# Designing a minibinder for PurS

The target is PurS from Actinomycetota, a subunit of the purine biosynthesis enzyme phosphoribosylformylglycinamidine synthase.

Target sequence: MKATIYITRRPDIADPQGAAVLRGVHDLGFAQVDSIRIDKVITIELGATDLDGARADVEAMCEKLLANPVMEDYRIVLHEDDGDA

Starting binder, 93 residues: GPNWSPEERAERERQVRIRAKVILDFYDDSTEIVREQAEAEARGEAKGPSAAQKAAKYGQELIDLIAWLAAPLEPDERRLFLRLVAEGLRARQ

Computed backbone of the complex, before any changes:
């Protein structure tokens, strides 16, 4: 089973990192870029479990370690292993 | 490094300077945001994450951004990049 975690800055929190990279992209000549955001994607491989158990475990990982609960939101997408070759 | 022409090297150096500017612009903007939050806290008007929480997050992002933009550079380019960043941060102290 695979979990993909998308970790993004909460929308009400200022994003100077995205703004600075945007100015750099404009300096390189890409003036039509309107906005840039840098987010994290974490891919987890985990052992056999049901989907509800896997979601609960990954949510706990995000709350305890992987995400900053004050500054970030996270979204979890679960993929069962495709045993069909 | 690679077998770049003098013109290609000049353009690469310009791009290194743009990378360093990204770091320094980020530092300037993020420290201003943290300062504004700290001032609002002192007035009892603050909303959202604390100045300390913002400083911790932006500090993480500074480290990540420096490493991210330095990693693909050729060794001499990376030395220039890191020197420009260090000089720029020192000048802001």

The target's site combines a helical stretch from Pro16 to Leu28, strand residues Arg9 and Glu72, and loop residues including Ile13, Ala14, Ile38, Asn68, Val70 and Met71. The binder faces it with two helices and a loop.

All structures and outcomes here come from computation, not experiment. Each mutant changes binder residues in the working design, the best so far, and is compared with it.

## 1. Ser30Ala and Ile63Arg

Problem: Ser30 rests against target Pro16, while Ile63 has no steady target contact. What do alanine and arginine do in their places?

Solution: Predicted binding is stronger, and both changes enter the working design. Ala30 only grazes Pro16 and Arg63 makes no lasting contact, so the contacts explain little, and neither change can take sole credit.

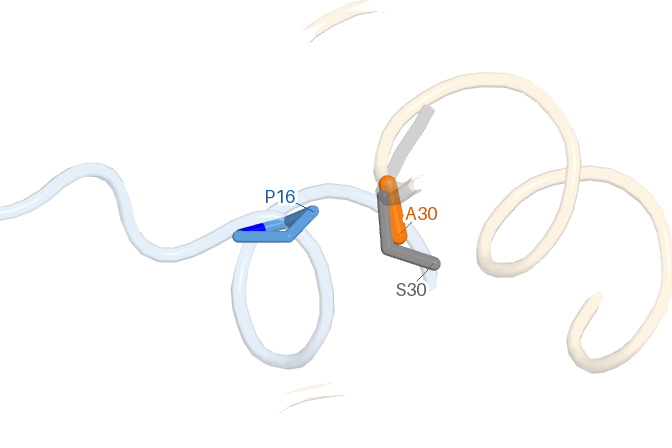
Ser30Ala beside Pro16, with the old side chain gray, the new one orange and target residues blue. In every panel, a dashed line is a polar contact in that particular model; the text counts only contacts that most of the models share.

## 2. Glu61Gln

Problem: Glu61 forms a salt bridge with target Arg9 and lies against target Gln17. Can a neutral amide stand in?

Solution: The mutant scores below the working design. Gln61 hydrogen-bonds to Gln17, but the salt bridge goes, as does binder Tyr58's hydrogen bond to the target backbone. The negative charge probably matters.

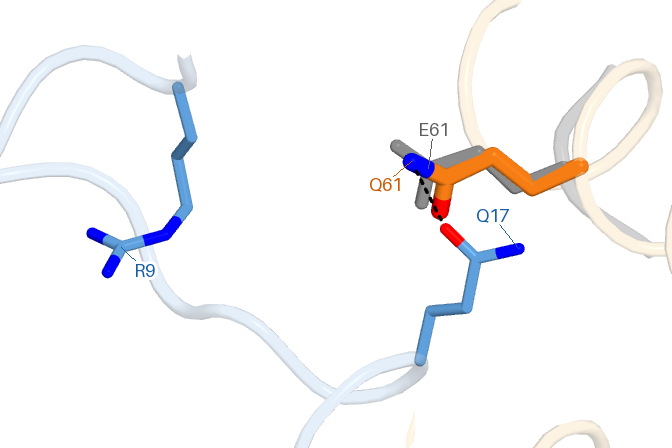
Glu61Gln with target Arg9 and Gln17.

## 3. Lys54Leu

Problem: Lys54 leans on target Met71. How does leucine compare?

Solution: This mutant scores above the working design and replaces it. Leu54 keeps the contact, and a compact hydrocarbon likely suits methionine better than a flexible, charged chain.

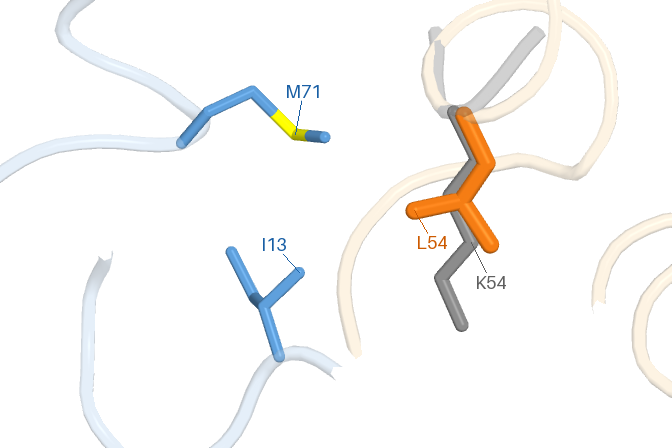
Lys54Leu with target Ile13 and Met71.

## 4. Lys57Gln and Leu65Ile

Problem: Lys57 touches target Met71 and pairs with target Glu72, while Leu65 brushes target Gln17 and Val21. What follows from glutamine and isoleucine here?

Solution: Predicted binding is about the same, and neither change is kept. Gln57 trades the salt bridge for a hydrogen bond to target Asn68, perhaps an even exchange. Ile65 touches as lightly as leucine.

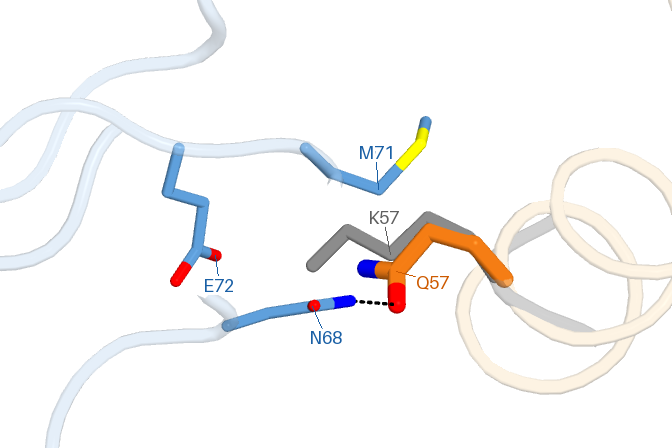
Lys57Gln with target Asn68, Met71 and Glu72.

## 5. Phe26Val and Leu65His

Problem: Phe26 covers target Pro16 and Gln17, and Leu65 skims Gln17 and Val21. How does the binder take valine and histidine?

Solution: Predicted binding is far weaker, and no reliable complex emerges. Losing the broad aromatic ring may hurt, as may the polar histidine; this pair cannot separate them.

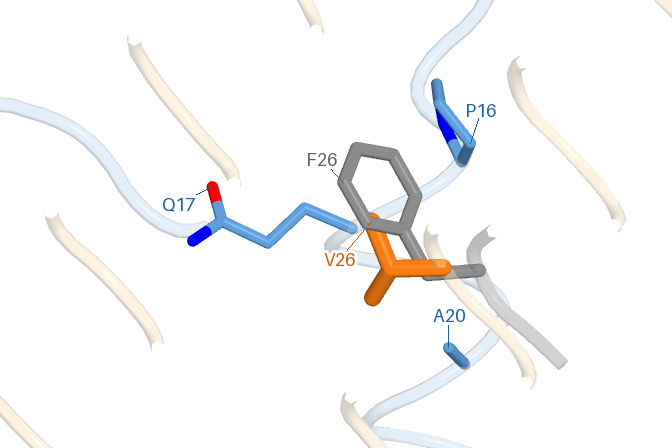
Phe26Val with target Pro16, Gln17 and Ala20.

## 6. Val22Pro

Problem: Val22, in the first helix, sits on target Ala20 and Val21. What does proline do there?

Solution: The mutant falls far below the working design. Pro22 hardly reaches target Ala20 and Gly24, and binder Ile18 loses its packing on target Gly24, Asp27 and Leu28. Proline lacks a backbone NH and probably distorts the helix.

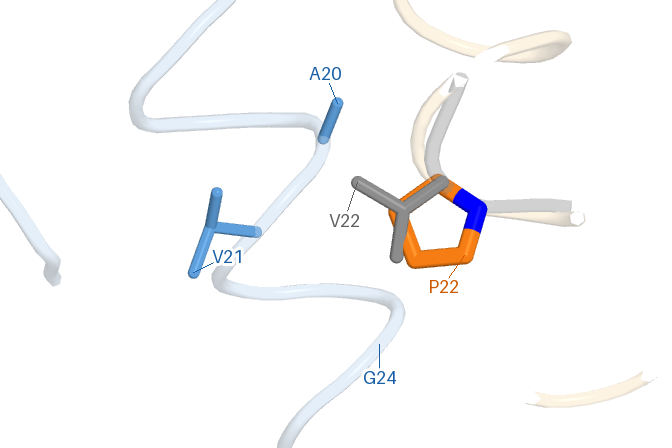
Val22Pro with target Ala20, Val21 and Gly24.

## 7. Phe26Arg

Problem: Can arginine take over from the Phe26 ring on target Pro16 and Gln17?

Solution: Predicted binding is much weaker, with no dependable placement of the binder. This single change suggests that the patch favors a large nonpolar face, which neither arginine nor valine supplies.

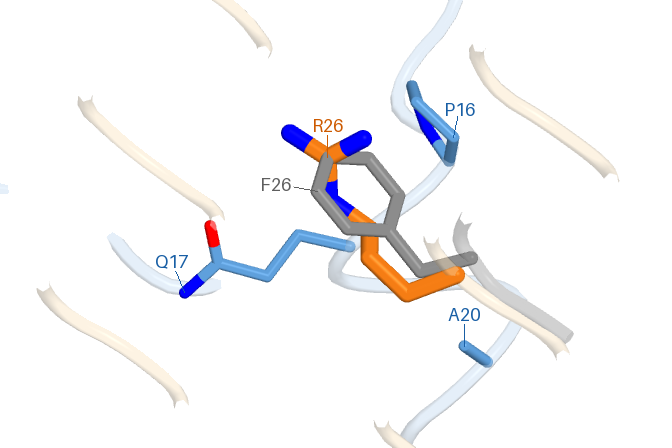
Phe26Arg with target Pro16, Gln17 and Ala20.

## 8. Gln15Met and Ile18Arg

Problem: Gln15 just reaches target Leu28, while Ile18 nestles against target Gly24, Asp27 and Leu28. How do methionine and arginine fare?

Solution: The pair scores below the working design. Met15 finds no steady partner, and Arg18 holds only Leu28, without pairing with Asp27. Lost packing is a plausible cause, though either change could contribute.

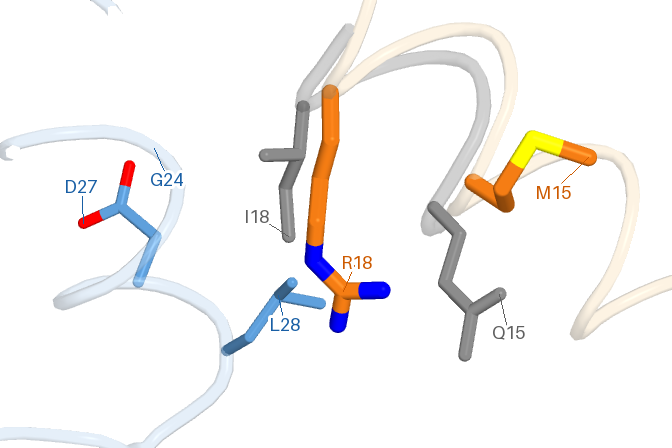
Ile18Arg and Gln15Met with target Gly24, Asp27 and Leu28.

## 9. Glu61Tyr and Leu65Gln

Problem: Glu61 pairs with target Arg9, and Leu65 lightly touches target Gln17 and Val21. What happens with tyrosine and glutamine?

Solution: Predicted binding becomes far weaker. Tyr61 lies against Arg9 and hydrogen-bonds to target Glu72, while Gln65 hydrogen-bonds to Gln17. These bonds apparently cannot make up for losing a salt bridge and a nonpolar side chain.

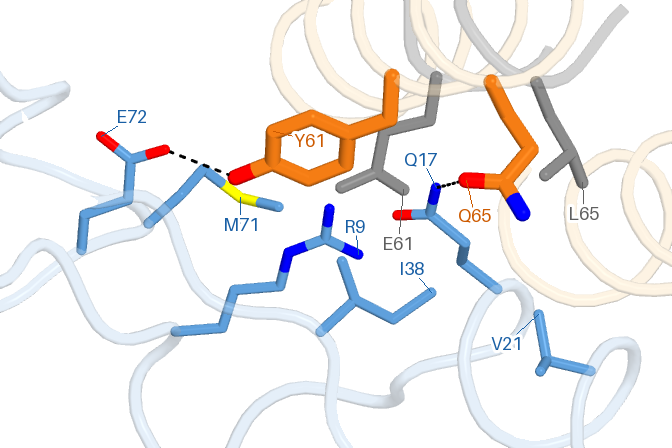
Glu61Tyr and Leu65Gln with target Arg9, Gln17, Val21, Ile38, Met71 and Glu72.

## 10. Lys21Asn

Problem: Binder Lys21 makes a salt bridge with target Asp27. What is the effect of asparagine?

Solution: Predicted binding is weaker. Asn21 has no stable target contact, presumably because it is short and uncharged.

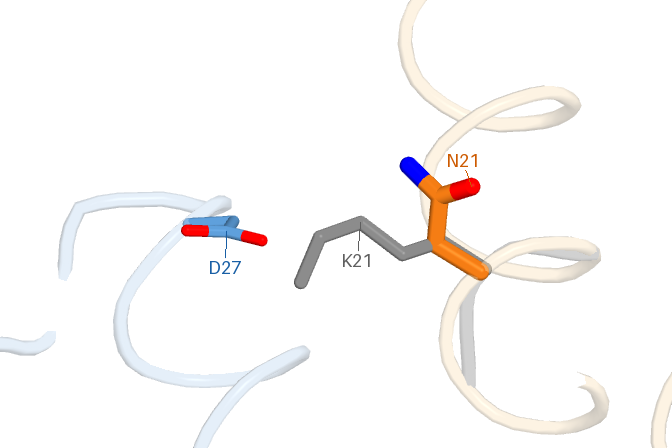
Lys21Asn with target Asp27.

## 11. Ile18Arg and Ala30Phe

Problem: Ile18 fits against target Gly24, Asp27 and Leu28, and Ala30 grazes target Pro16. What do two larger side chains bring?

Solution: They score below the working design. Phe30 presses on Pro16, but Arg18 only skims Asp27 and Leu28, and binder Ile33 leaves target Ala14. Both Arg18 mutants lose packing, which casts suspicion on arginine without isolating it.

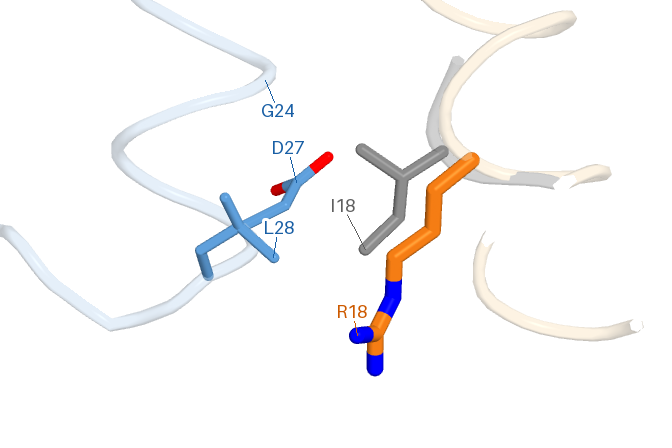
Ile18Arg with target Gly24, Asp27 and Leu28.

## 12. Tyr58Asp

Problem: Tyr58 hydrogen-bonds to the backbone of target Ala14 and rests on target Pro16. Can aspartate serve?

Solution: The result is weaker predicted binding. Asp58 keeps neither contact, likely because it lacks both the ring and the far-reaching hydroxyl.

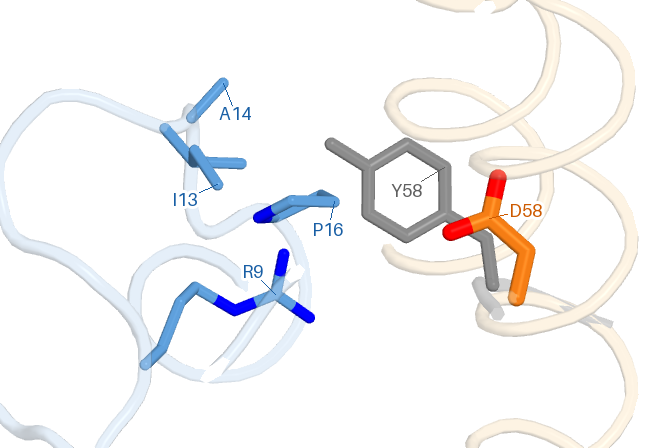
Tyr58Asp with target Arg9, Ile13, Ala14 and Pro16.

## 13. Leu65Arg

Problem: Leu65 makes only glancing contact with target Gln17 and Val21. What if it becomes arginine?

Solution: The mutant scores far below the working design. Arg65 hydrogen-bonds to Gln17 and reaches target Ile38, while binder Trp68 loses Ile38 and Glu61 loses its packing on Gln17. As the earlier changes here also suggest, this spot seems to prefer a modest nonpolar residue.

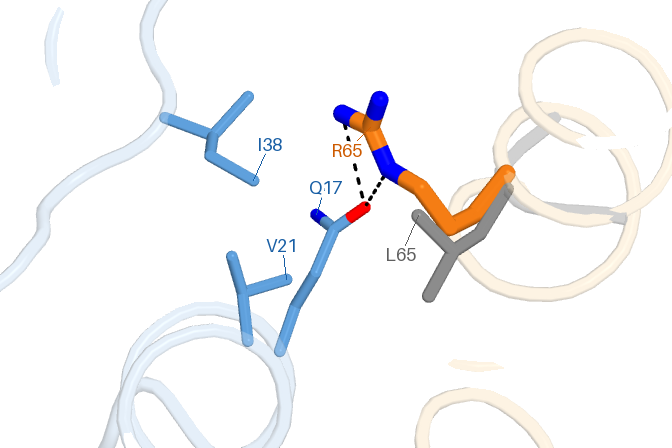
Leu65Arg with target Gln17, Val21 and Ile38.

## 14. Pro49His and Glu61Gln

Problem: Loop residue Pro49 tucks against target Ile13, Val70 and Met71, and Glu61 pairs with target Arg9. How do histidine and glutamine do together?

Solution: Predicted binding is far weaker, and the binder's position is uncertain. Glu61Gln alone cost less, so His49 probably adds harm by disturbing a nonpolar cluster.

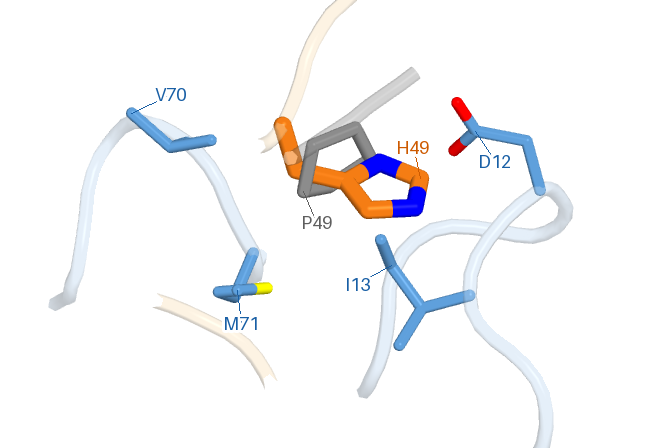
Pro49His with target Asp12, Ile13, Val70 and Met71.

## 15. Val22Met

Problem: What does a longer methionine do where Val22 meets target Ala20 and Val21?

Solution: It scores about level with the working design and is not kept. Met22 shifts onto target Val21 and Gly24. The position seems to accept different nonpolar shapes that are compatible with a helix.

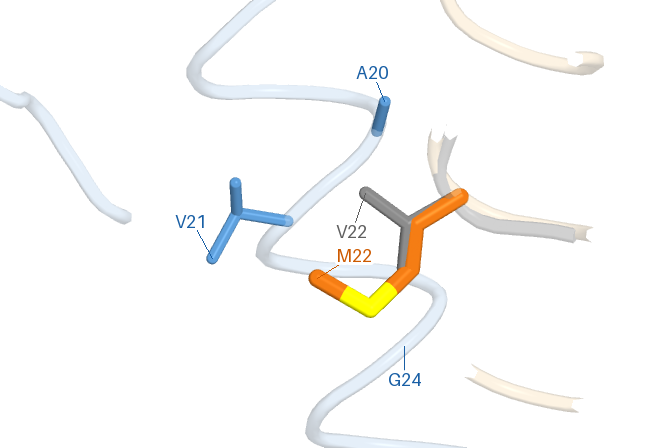
Val22Met with target Ala20, Val21 and Gly24.

## 16. Leu54Trp and Leu65His

Problem: Leu54 contacts target Met71, and Leu65 brushes target Gln17 and Val21. What comes of tryptophan and histidine?

Solution: The mutant lands far below the working design, without a trustworthy binding arrangement. Tryptophan may be too bulky, but His65 appeared in another very poor mutant and could be responsible.

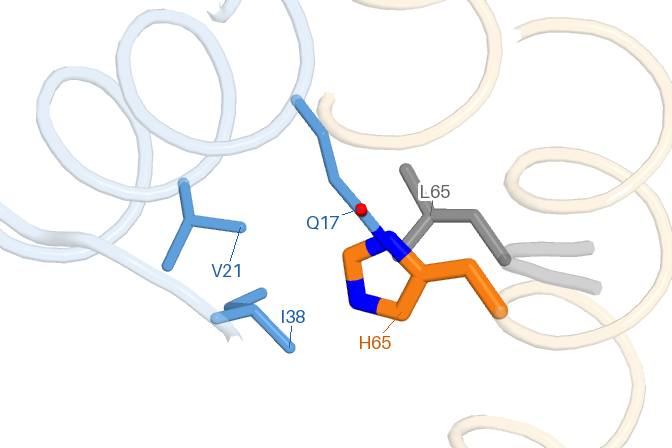
Leu65His with target Gln17, Val21 and Ile38.

## 17. Glu61Arg

Problem: Glu61 bridges to target Arg9 and touches target Gln17. What does reversing its charge do?

Solution: Predicted binding is much weaker, and no convincing complex forms. Repulsion from Arg9 is the likely reason, consistent with every replacement of this glutamate faring worse.

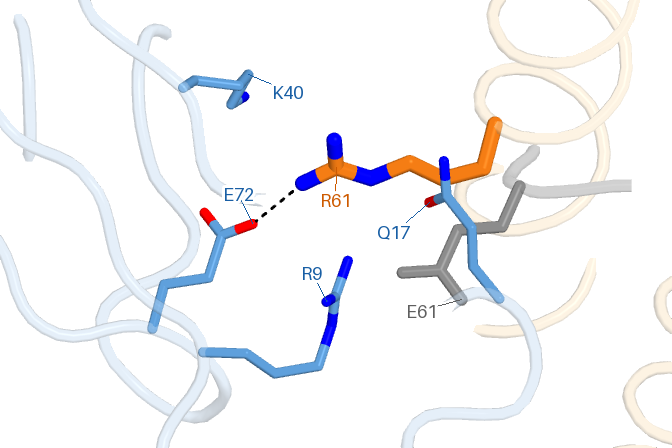
Glu61Arg with target Arg9, Gln17, Lys40 and Glu72.

## 18. Lys57Tyr

Problem: Lys57 lies on target Met71 and forms a salt bridge with target Glu72. How does tyrosine compare?

Solution: Predicted binding is far stronger, and this becomes the working design. Tyr57 spreads over target Asn68, Met71 and Glu72 and hydrogen-bonds to Glu72, while binder Leu65 settles onto target Val21. The ring probably adds packing that lysine and glutamine lack, while its hydroxyl still satisfies the acid.

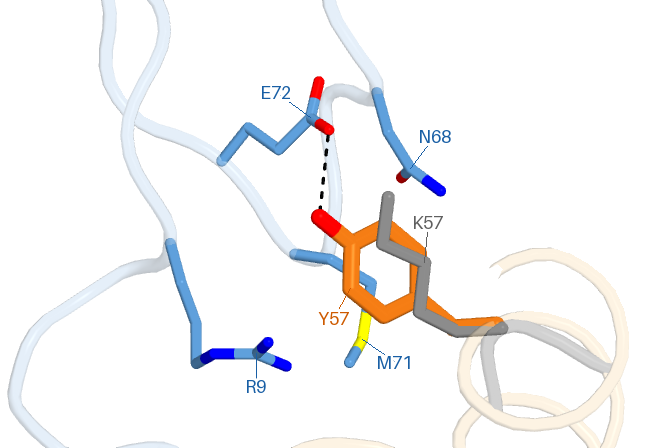
Lys57Tyr with target Arg9, Asn68, Met71 and Glu72.

## 19. Gln53Ile

Problem: Gln53 rests on target Val70. What does isoleucine change?

Solution: Predicted binding is essentially unchanged, so glutamine stays. Ile53 touches target Met71 as well as Val70, but the added contact brings no evident benefit.

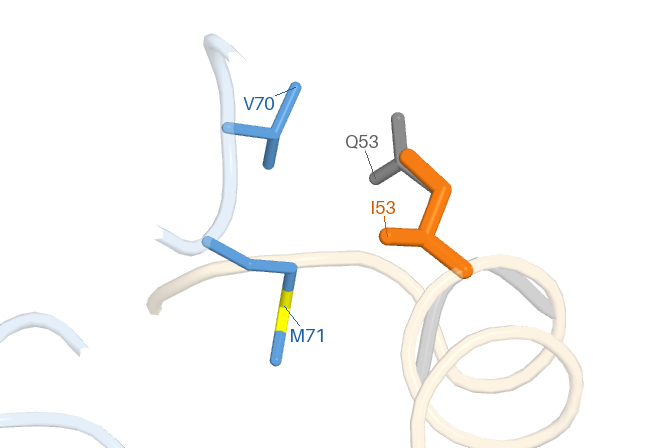
Gln53Ile with target Val70 and Met71.

## What the target wants

The best design is mutant 18, carrying Ser30Ala, Lys54Leu, Lys57Tyr and Ile63Arg. It scores far above the start, with a confidently predicted interface.

Final sequence: GPNWSPEERAERERQVRIRAKVILDFYDDATEIVREQAEAEARGEAKGPSAAQLAAYYGQELRDLIAWLAAPLEPDERRLFLRLVAEGLRARQ

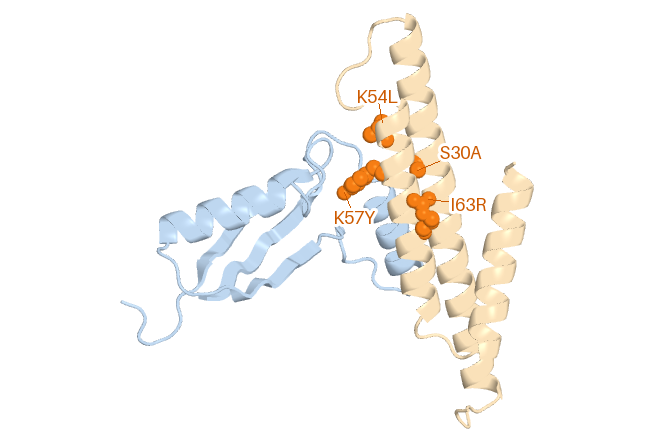
The final complex, with the target pale blue, the binder pale orange and side chains that differ from the start as orange spheres.

The predictions favor nonpolar packing along the target helix: binder Ile18 against Gly24 and Leu28, valine or methionine at 22, Leu65 beside Val21, and the rings of Phe26 and Tyr58 on Pro16. Around target Met71, they favor binder Pro49, Leu54 and especially Tyr57, which combines a ring with a hydrogen-bond donor.

They also favor keeping binder Glu61 opposite target Arg9 and binder Lys21 opposite target Asp27. Binder Asp25 and Asp29 pair with target Arg23, though neither is tested.

The changes to avoid, by these predictions, are proline at binder position 22, loss of the rings at 26 or 58, loss of the charges at 21 or 61, and arginine at 65. Arginine at 18 and other polar residues at 65 are suspect, but appear only alongside other changes.